Q: The target is a ParB-like nuclease domain protein from Planctomycetia: MTQRIDRTTQRVGDRYHVWHTPRLWEQTKDYPVVEVEIASLKHLDVVCWFRDSHPATLRNVAAHFVRMQEADERIPILLDPNGQIFDGAHRVAEAMAAGKTTIRAVQLRRVPPPDEVVDSID

The starting design is an 87-residue minibinder: SKKEEEKQARIFYIGLMAAANYAIEQKKKGNTANAQAALEVIEFLIKSNPSLLFLGIKLMGKEFSPKSPEEAVKEFLDWVKKELAKQ

This is the structural model for those sequences.
């Protein structure tokens, strides 16, 4: 399965909520960009990227190496209202790989309704 | 360059940890075949790149203390297997 750059996804129950990231950036265009400590972002300490529909095969692991290498950390990430990664995990991983301790972020004040709700994201 | 090599080692370590965490969660869910398959991917990667793993551990893997690339491979693989056995 190929992850799309213009989407972010969360599992909610047995289904997936999907947001189109251009819409999220338009809705937050006037929000402040802040520096956040990477150590505060707990998603990097738990299962990330890999799931039942996207297992840690050699192909998928290698694809994530490439995404981390190609990520543009100058583009702010999106945080949910609790300050955790909503979009941009590869940008955070690239910043960590570059030895950085902070990353630029825009924080959502609420989670908007999803653009799509689907049974699978493959 | 040293900076680029260190970046590659960190990327490698981050991706390996993501794969290990996936294996552990799959085992916890009872998906033993998926966990075993991911373990085999991890083993292949680290045995193919022992020096890169060694450097990644030195930069990021503070709970490991290998003294050589060969020890790094053994310590990392033993750790994943031990975590899987706990599930």

Where do they meet?

A: The site combines target helices, bearing Leu58, Phe65, Met68, Glu94 and Ala97, with a loop spanning Val46 to Thr57. The binder's first helix supplies most contacts, while its second meets target Thr57, Leu58 and Phe65. All structures here are computed models, and the outcomes are predicted from them, not measured.

Q: What does Ile14→Trp/Gln26→Val in the binder's first helix do?

A: The modelled interface deteriorates sharply, leaving the starting design as the baseline. Ile14 rests against target Trp49, Met68 and Ala93, and Gln26 hydrogen-bonds to target Asp52. The new design cannot be placed reliably. Tryptophan may be too bulky, and valine's side chain cannot hydrogen-bond.

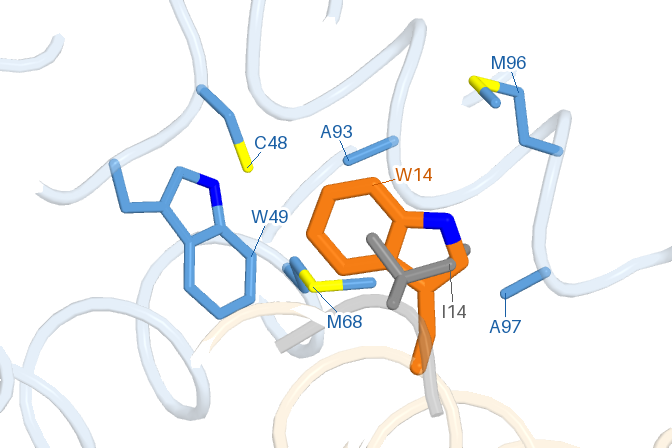
Ile14→Trp near target Trp49, Met68 and Ala93, with the old side chain gray, the new orange and target residues blue. Throughout, dashed lines are the polar contacts of just the one model drawn; the discussion ignores those that don't recur across predictions.

Q: And Lys7→Asn/Ala18→Leu?

A: It is far inferior by the score. In the baseline, Lys7 forms a salt bridge with target Glu94, and Ala18 sits against target Trp49 and Phe50. No dependable binding arrangement emerges afterward, perhaps through lost charge or crowding at the loop.

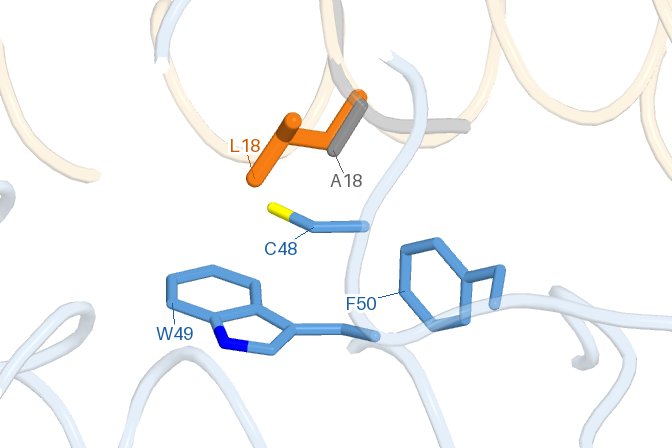
Ala18→Leu beside target Cys48, Trp49 and Phe50.

Q: What about Ala18→Phe/Ala19→Met?

A: Again the modelled interface deteriorates greatly. Both alanines lie near target Phe50, with Ala19 only grazing it. Larger side chains may not fit, though the binder's position becomes too uncertain to tell.

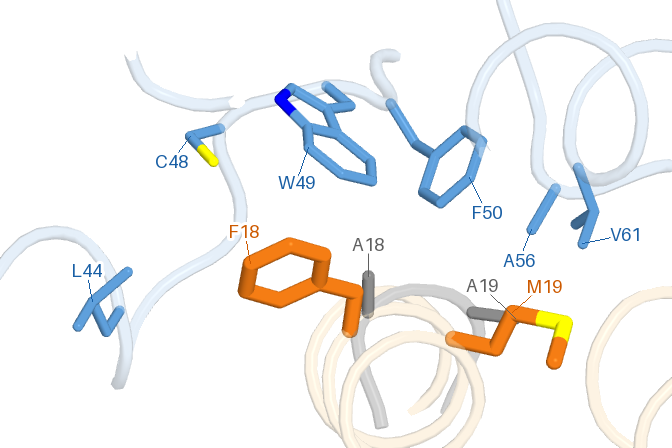
Ala18→Phe/Ala19→Met with target Trp49, Phe50, Ala56 and Val61.

Q: How does Ala18→Gln/Asn34→Ala fare?

A: The modelled interface improves, making this the baseline. Gln18 keeps alanine's contacts with target Trp49 and Phe50 and adds hydrogen bonds to the backbone of target Val46, Cys48 and Trp49. An amide both donates and accepts hydrogen bonds, which plausibly suits exposed loop backbone. Binder position 34, in the second helix, has no stable contact either way, but may contribute.

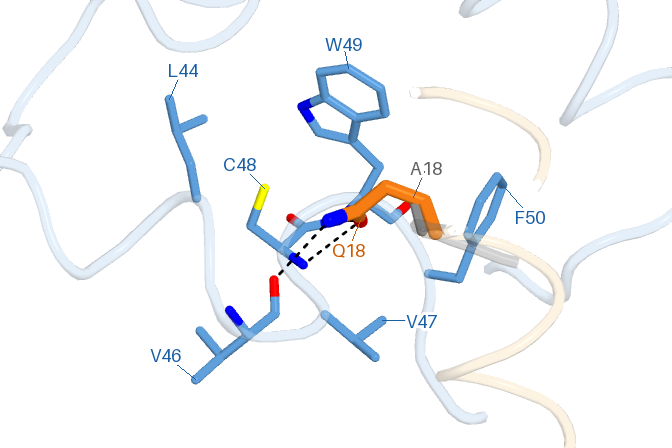
Ala18→Gln alongside target Val46, Cys48, Trp49 and Phe50.

Q: What happens with Lys7→Arg/Tyr22→Glu?

A: That design is inferior by the score. Arg7 retains the salt bridge to target Glu94 and hydrogen-bonds to target Gln69's backbone. Tyr22 covers target Phe50, Arg51, Pro55 and Ala56, whereas Glu22 gives up Arg51 and Pro55 and reaches Val47. Losing the broad aromatic ring may be the cost.

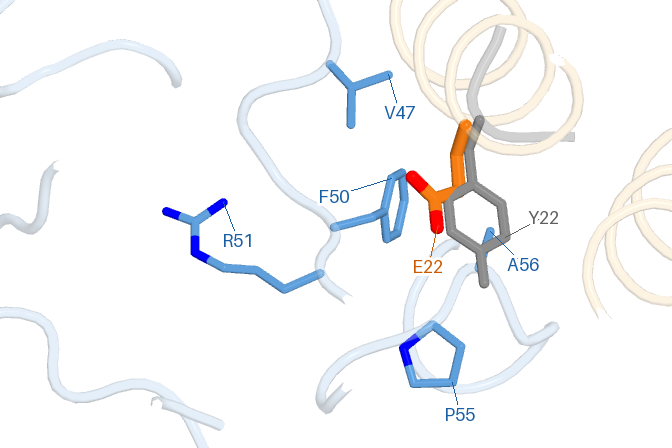
Tyr22→Glu among target Val47, Phe50, Arg51, Pro55 and Ala56.

Q: And Arg10→Lys/Ala19→Gly?

A: The modelled interface is essentially unchanged, so the baseline stays. Lys10 still meets target Ala97, without arginine's hydrogen bond to its backbone. Gly19 loses a faint contact with target Val61, while binder Lys7 gains one with target Ala98.

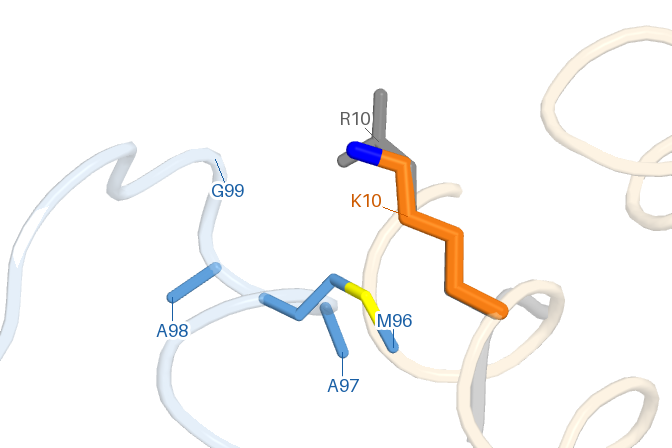
Arg10→Lys near target Met96, Ala97 and Ala98.

Q: What follows from Ala19→Glu/Phe44→Ile?

A: The modelled interface deteriorates severely. Ala19 skims target Phe50, Ala56 and Val61, and second-helix Phe44 leans on target Leu58; their replacements cannot be located with confidence. Putting a charge in nonpolar surroundings is one possible cause.

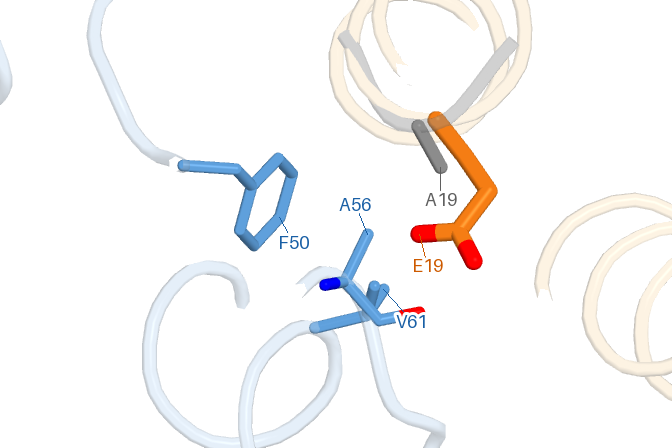
Ala19→Glu beside target Phe50, Ala56 and Val61.

Q: How about Arg10→Lys/Ile11→Leu?

A: It is about level by the score and is not kept. This time Lys10 preserves the hydrogen bond to target Ala97's backbone. Ile11 contacts target Phe65, Met68, Gln69 and Ala97, and the similarly sized leucine keeps all but Phe65.

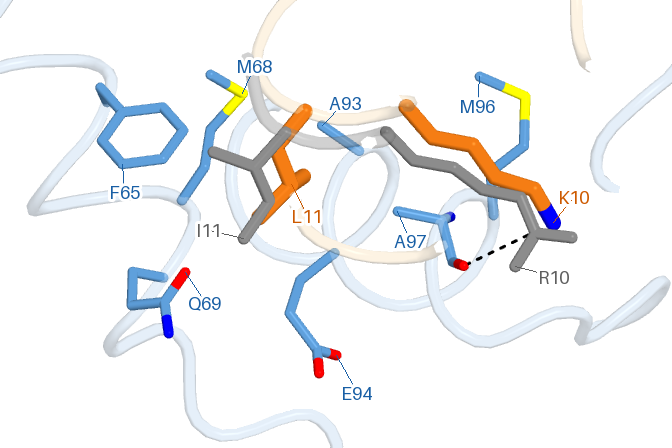
Arg10→Lys/Ile11→Leu with target Phe65, Met68, Gln69 and Ala97.

Q: And Leu16→Ile/Phe44→Tyr?

A: The modelled interface holds steady, as does the baseline. Binder position 16 still only brushes target Phe65, and Tyr44 meets target Leu58 as phenylalanine does. Both conservative substitutions seem tolerated.

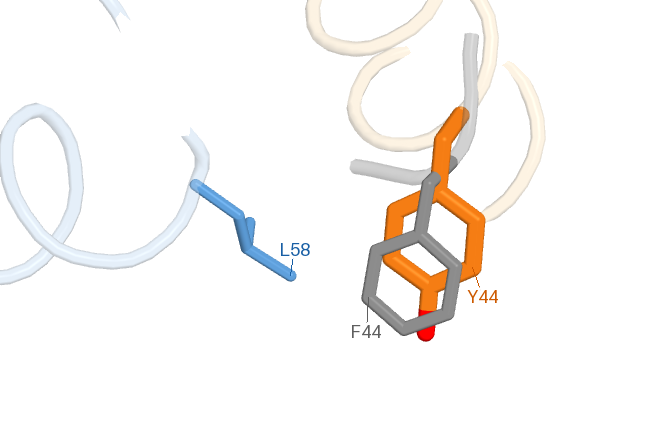
Phe44→Tyr next to target Leu58.

Q: What does Ile11→Val/Gln26→Arg give?

A: A design inferior by the score. The shorter Val11 loses target Ala97, which binder Ile14 picks up. Arg26 replaces the hydrogen bond to target Asp52 with a salt bridge, but binder Lys29 loses its own bridge there, suggesting competition. A hydrogen bond from binder Gln8 to target Gln69 also disappears.

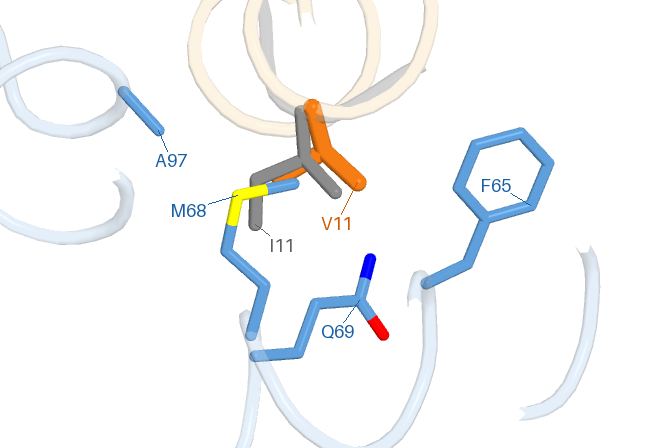
Ile11→Val among target Phe65, Met68, Gln69 and Ala97.

Q: What about Glu6→Met/Lys7→Met?

A: The modelled interface deteriorates. Binder position 6 hardly reaches target Ala97 in either form. Met7 keeps lysine's contact with that alanine but loses target Glu94, so the missing salt bridge is a likely contributor.

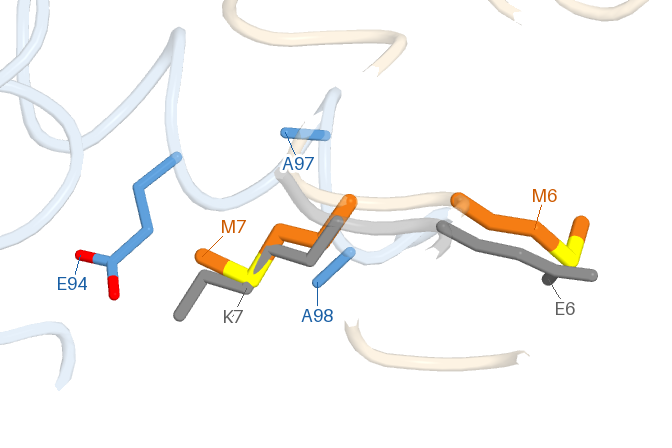
Glu6→Met/Lys7→Met near target Glu94, Ala97 and Ala98.

Q: And Glu25→Asp/Leu45→Asp?

A: By the score, it is inferior. Glu25 reaches target Val47, while the shorter Asp25 has no lasting contact. Second-helix Leu45 rests on target Leu58, but Asp45 merely grazes target Leu58, Val61 and Phe65, a hydrophobic patch probably ill suited to a carboxylate.

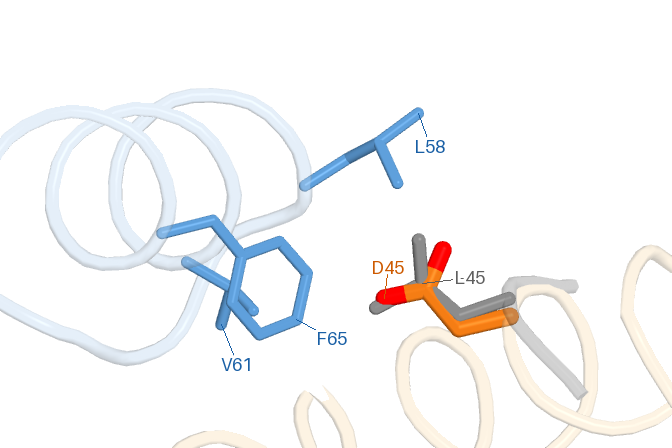
Leu45→Asp beside target Leu58, Val61 and Phe65.

Q: How does Arg10→Trp/Phe12→Ile do?

A: The modelled interface deteriorates markedly. Trp10 lies against target Met96 and Ala97 without arginine's backbone hydrogen bond, and Ile12 keeps little of phenylalanine's contact with target Phe65. Binder Lys7 trades its packing against target Glu94 and Ala97 for Gln69, and binder Ile11 loses Ala97 too. The bulky indole may displace this end of the helix.

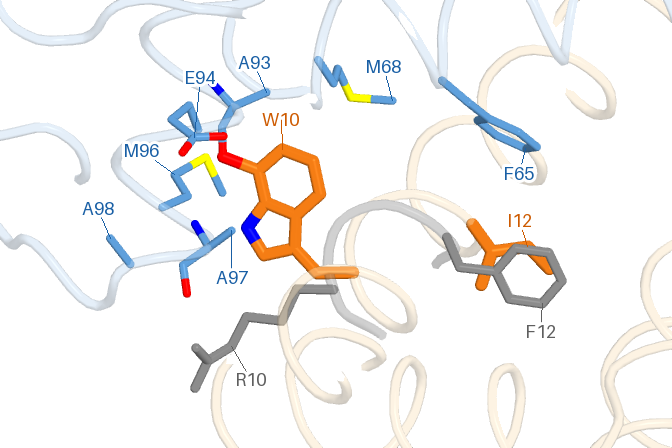
Arg10→Trp/Phe12→Ile with target Phe65, Glu94, Met96 and Ala97.

Q: And Phe12→Ile/Glu25→His?

A: It comes out inferior by the score. Here Ile12 maintains contact with target Phe65, while His25 loses target Val47. Both designs that replace Glu25 lose that contact and suffer, hinting that it matters, though neither isolates it.

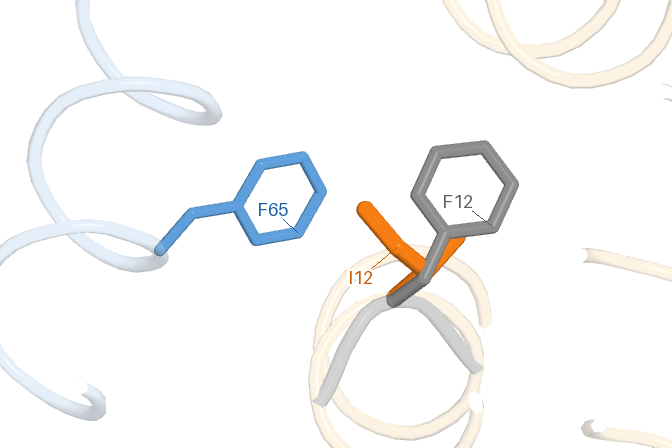
Phe12→Ile next to target Phe65.

Q: What comes of Asn21→Leu/Lys58→Arg?

A: This design is superior by the score and becomes the baseline. Asn21 scarcely reaches target Val47, whereas Leu21 settles against both Val46 and Val47, plausibly a better hydrophobic match. Binder position 58, in the third helix, has no persistent contact before or after, so its share is unknown.

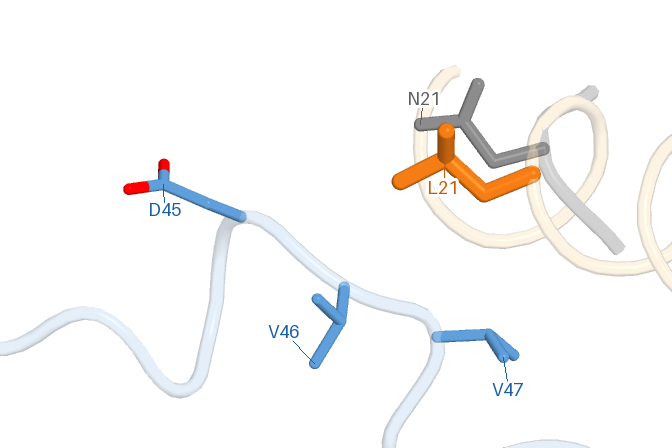
Asn21→Leu alongside target Asp45, Val46 and Val47.

Q: How about Ile11→Phe/Leu21→Asp?

A: The modelled interface deteriorates drastically. Ile11's contacts around target Phe65 and Met68, and Leu21's with the target valines, give way to an unreliable model of the complex. Phenylalanine may overfill its space, and aspartate may clash chemically with the nonpolar valines.

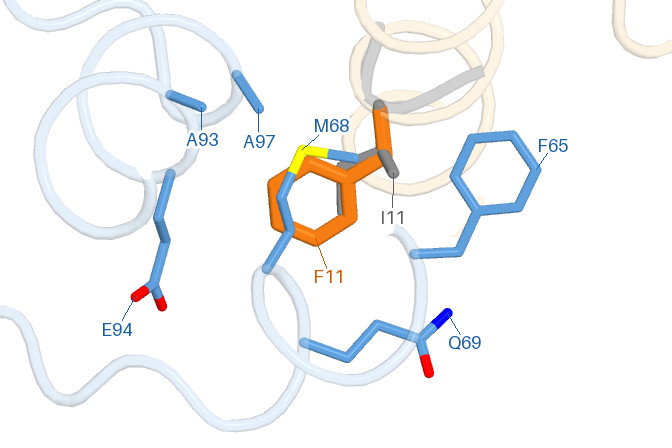
Ile11→Phe among target Phe65, Met68, Gln69 and Ala97.

Q: And Ile11→Ala/Gln26→Trp?

A: It is greatly inferior by the score. Of isoleucine's target partners, Ala11 keeps only Met68. Trp26 still hydrogen-bonds to target Asp52 and adds contact with Arg51. Binder Lys7 and Ile14 lose packing against target Glu94 and Met68 respectively, and binder Gln8 loses its bond to target Gln69. Alanine may leave too little bulk to support its neighbours.

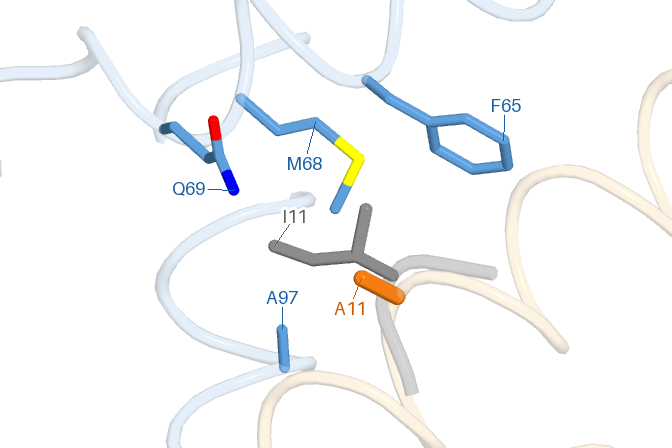
Ile11→Ala with target Phe65, Met68, Gln69 and Ala97.

Q: What does Arg10→Gly/Ser68→Asn do?

A: The modelled interface improves greatly, giving a new baseline. Gly10 loses arginine's hydrogen bond and most contact with target Ala97, and binder loop position 68 has no stable contact either way. Binder Lys7 gains target Ala98, third-helix Met60 gains target Met96, and Ile11 loses target Ala97. Removing the long side chain may let the binder settle differently, but the contacts do not fully explain the gain or assign it to either substitution.

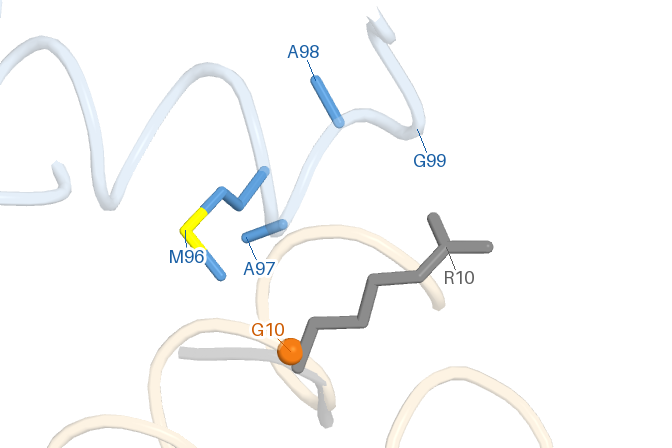
Arg10→Gly near target Met96, Ala97 and Ala98.

Q: Which design is best overall?

A: That one, carrying Arg10→Gly/Ala18→Gln/Asn21→Leu/Asn34→Ala/Lys58→Arg/Ser68→Asn. It is far superior to the start by the score, with a confidently predicted interface. Its sequence is: SKKEEEKQAGIFYIGLMQAALYAIEQKKKGNTAAAQAALEVIEFLIKSNPSLLFLGIRLMGKEFSPKNPEEAVKEFLDWVKKELAKQ

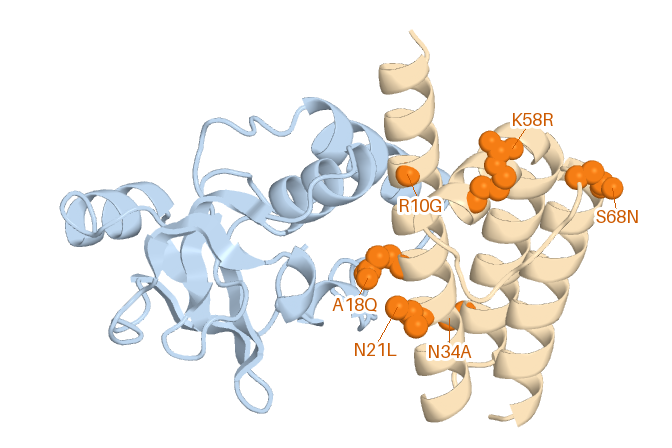
The final complex, with the target pale blue, the binder pale orange and side chains that differ from the start as orange spheres.

Q: So what does this target want from a binder?

A: Against the target helices, the predictions favor a positive charge at binder position 7 for Glu94, medium aliphatic side chains at 11 and 14 around Met68, and phenylalanine at 12 for Phe65. Binder Val41, Phe44 and Leu45 give target Leu58 hydrophobic cover, and the best model pairs a minimal side chain at 10 with Met60 reaching target Met96.

Along the target loop, they favor a binder amide at 18 to bond with the backbone, leucine at 21 and glutamate's reach at 25 beside the valines, an aromatic ring at 22, and Gln26 and Lys29 as polar partners for target Asp52.

Because the substitutions come in pairs, single-position lessons remain inferences. Still, the predictions disfavor aromatic bulk at binder positions 10, 11 and 14, large hydrophobic side chains at 18, shrinking position 11, neutralizing position 7, and acidic side chains at 19, 21, 22 and 45.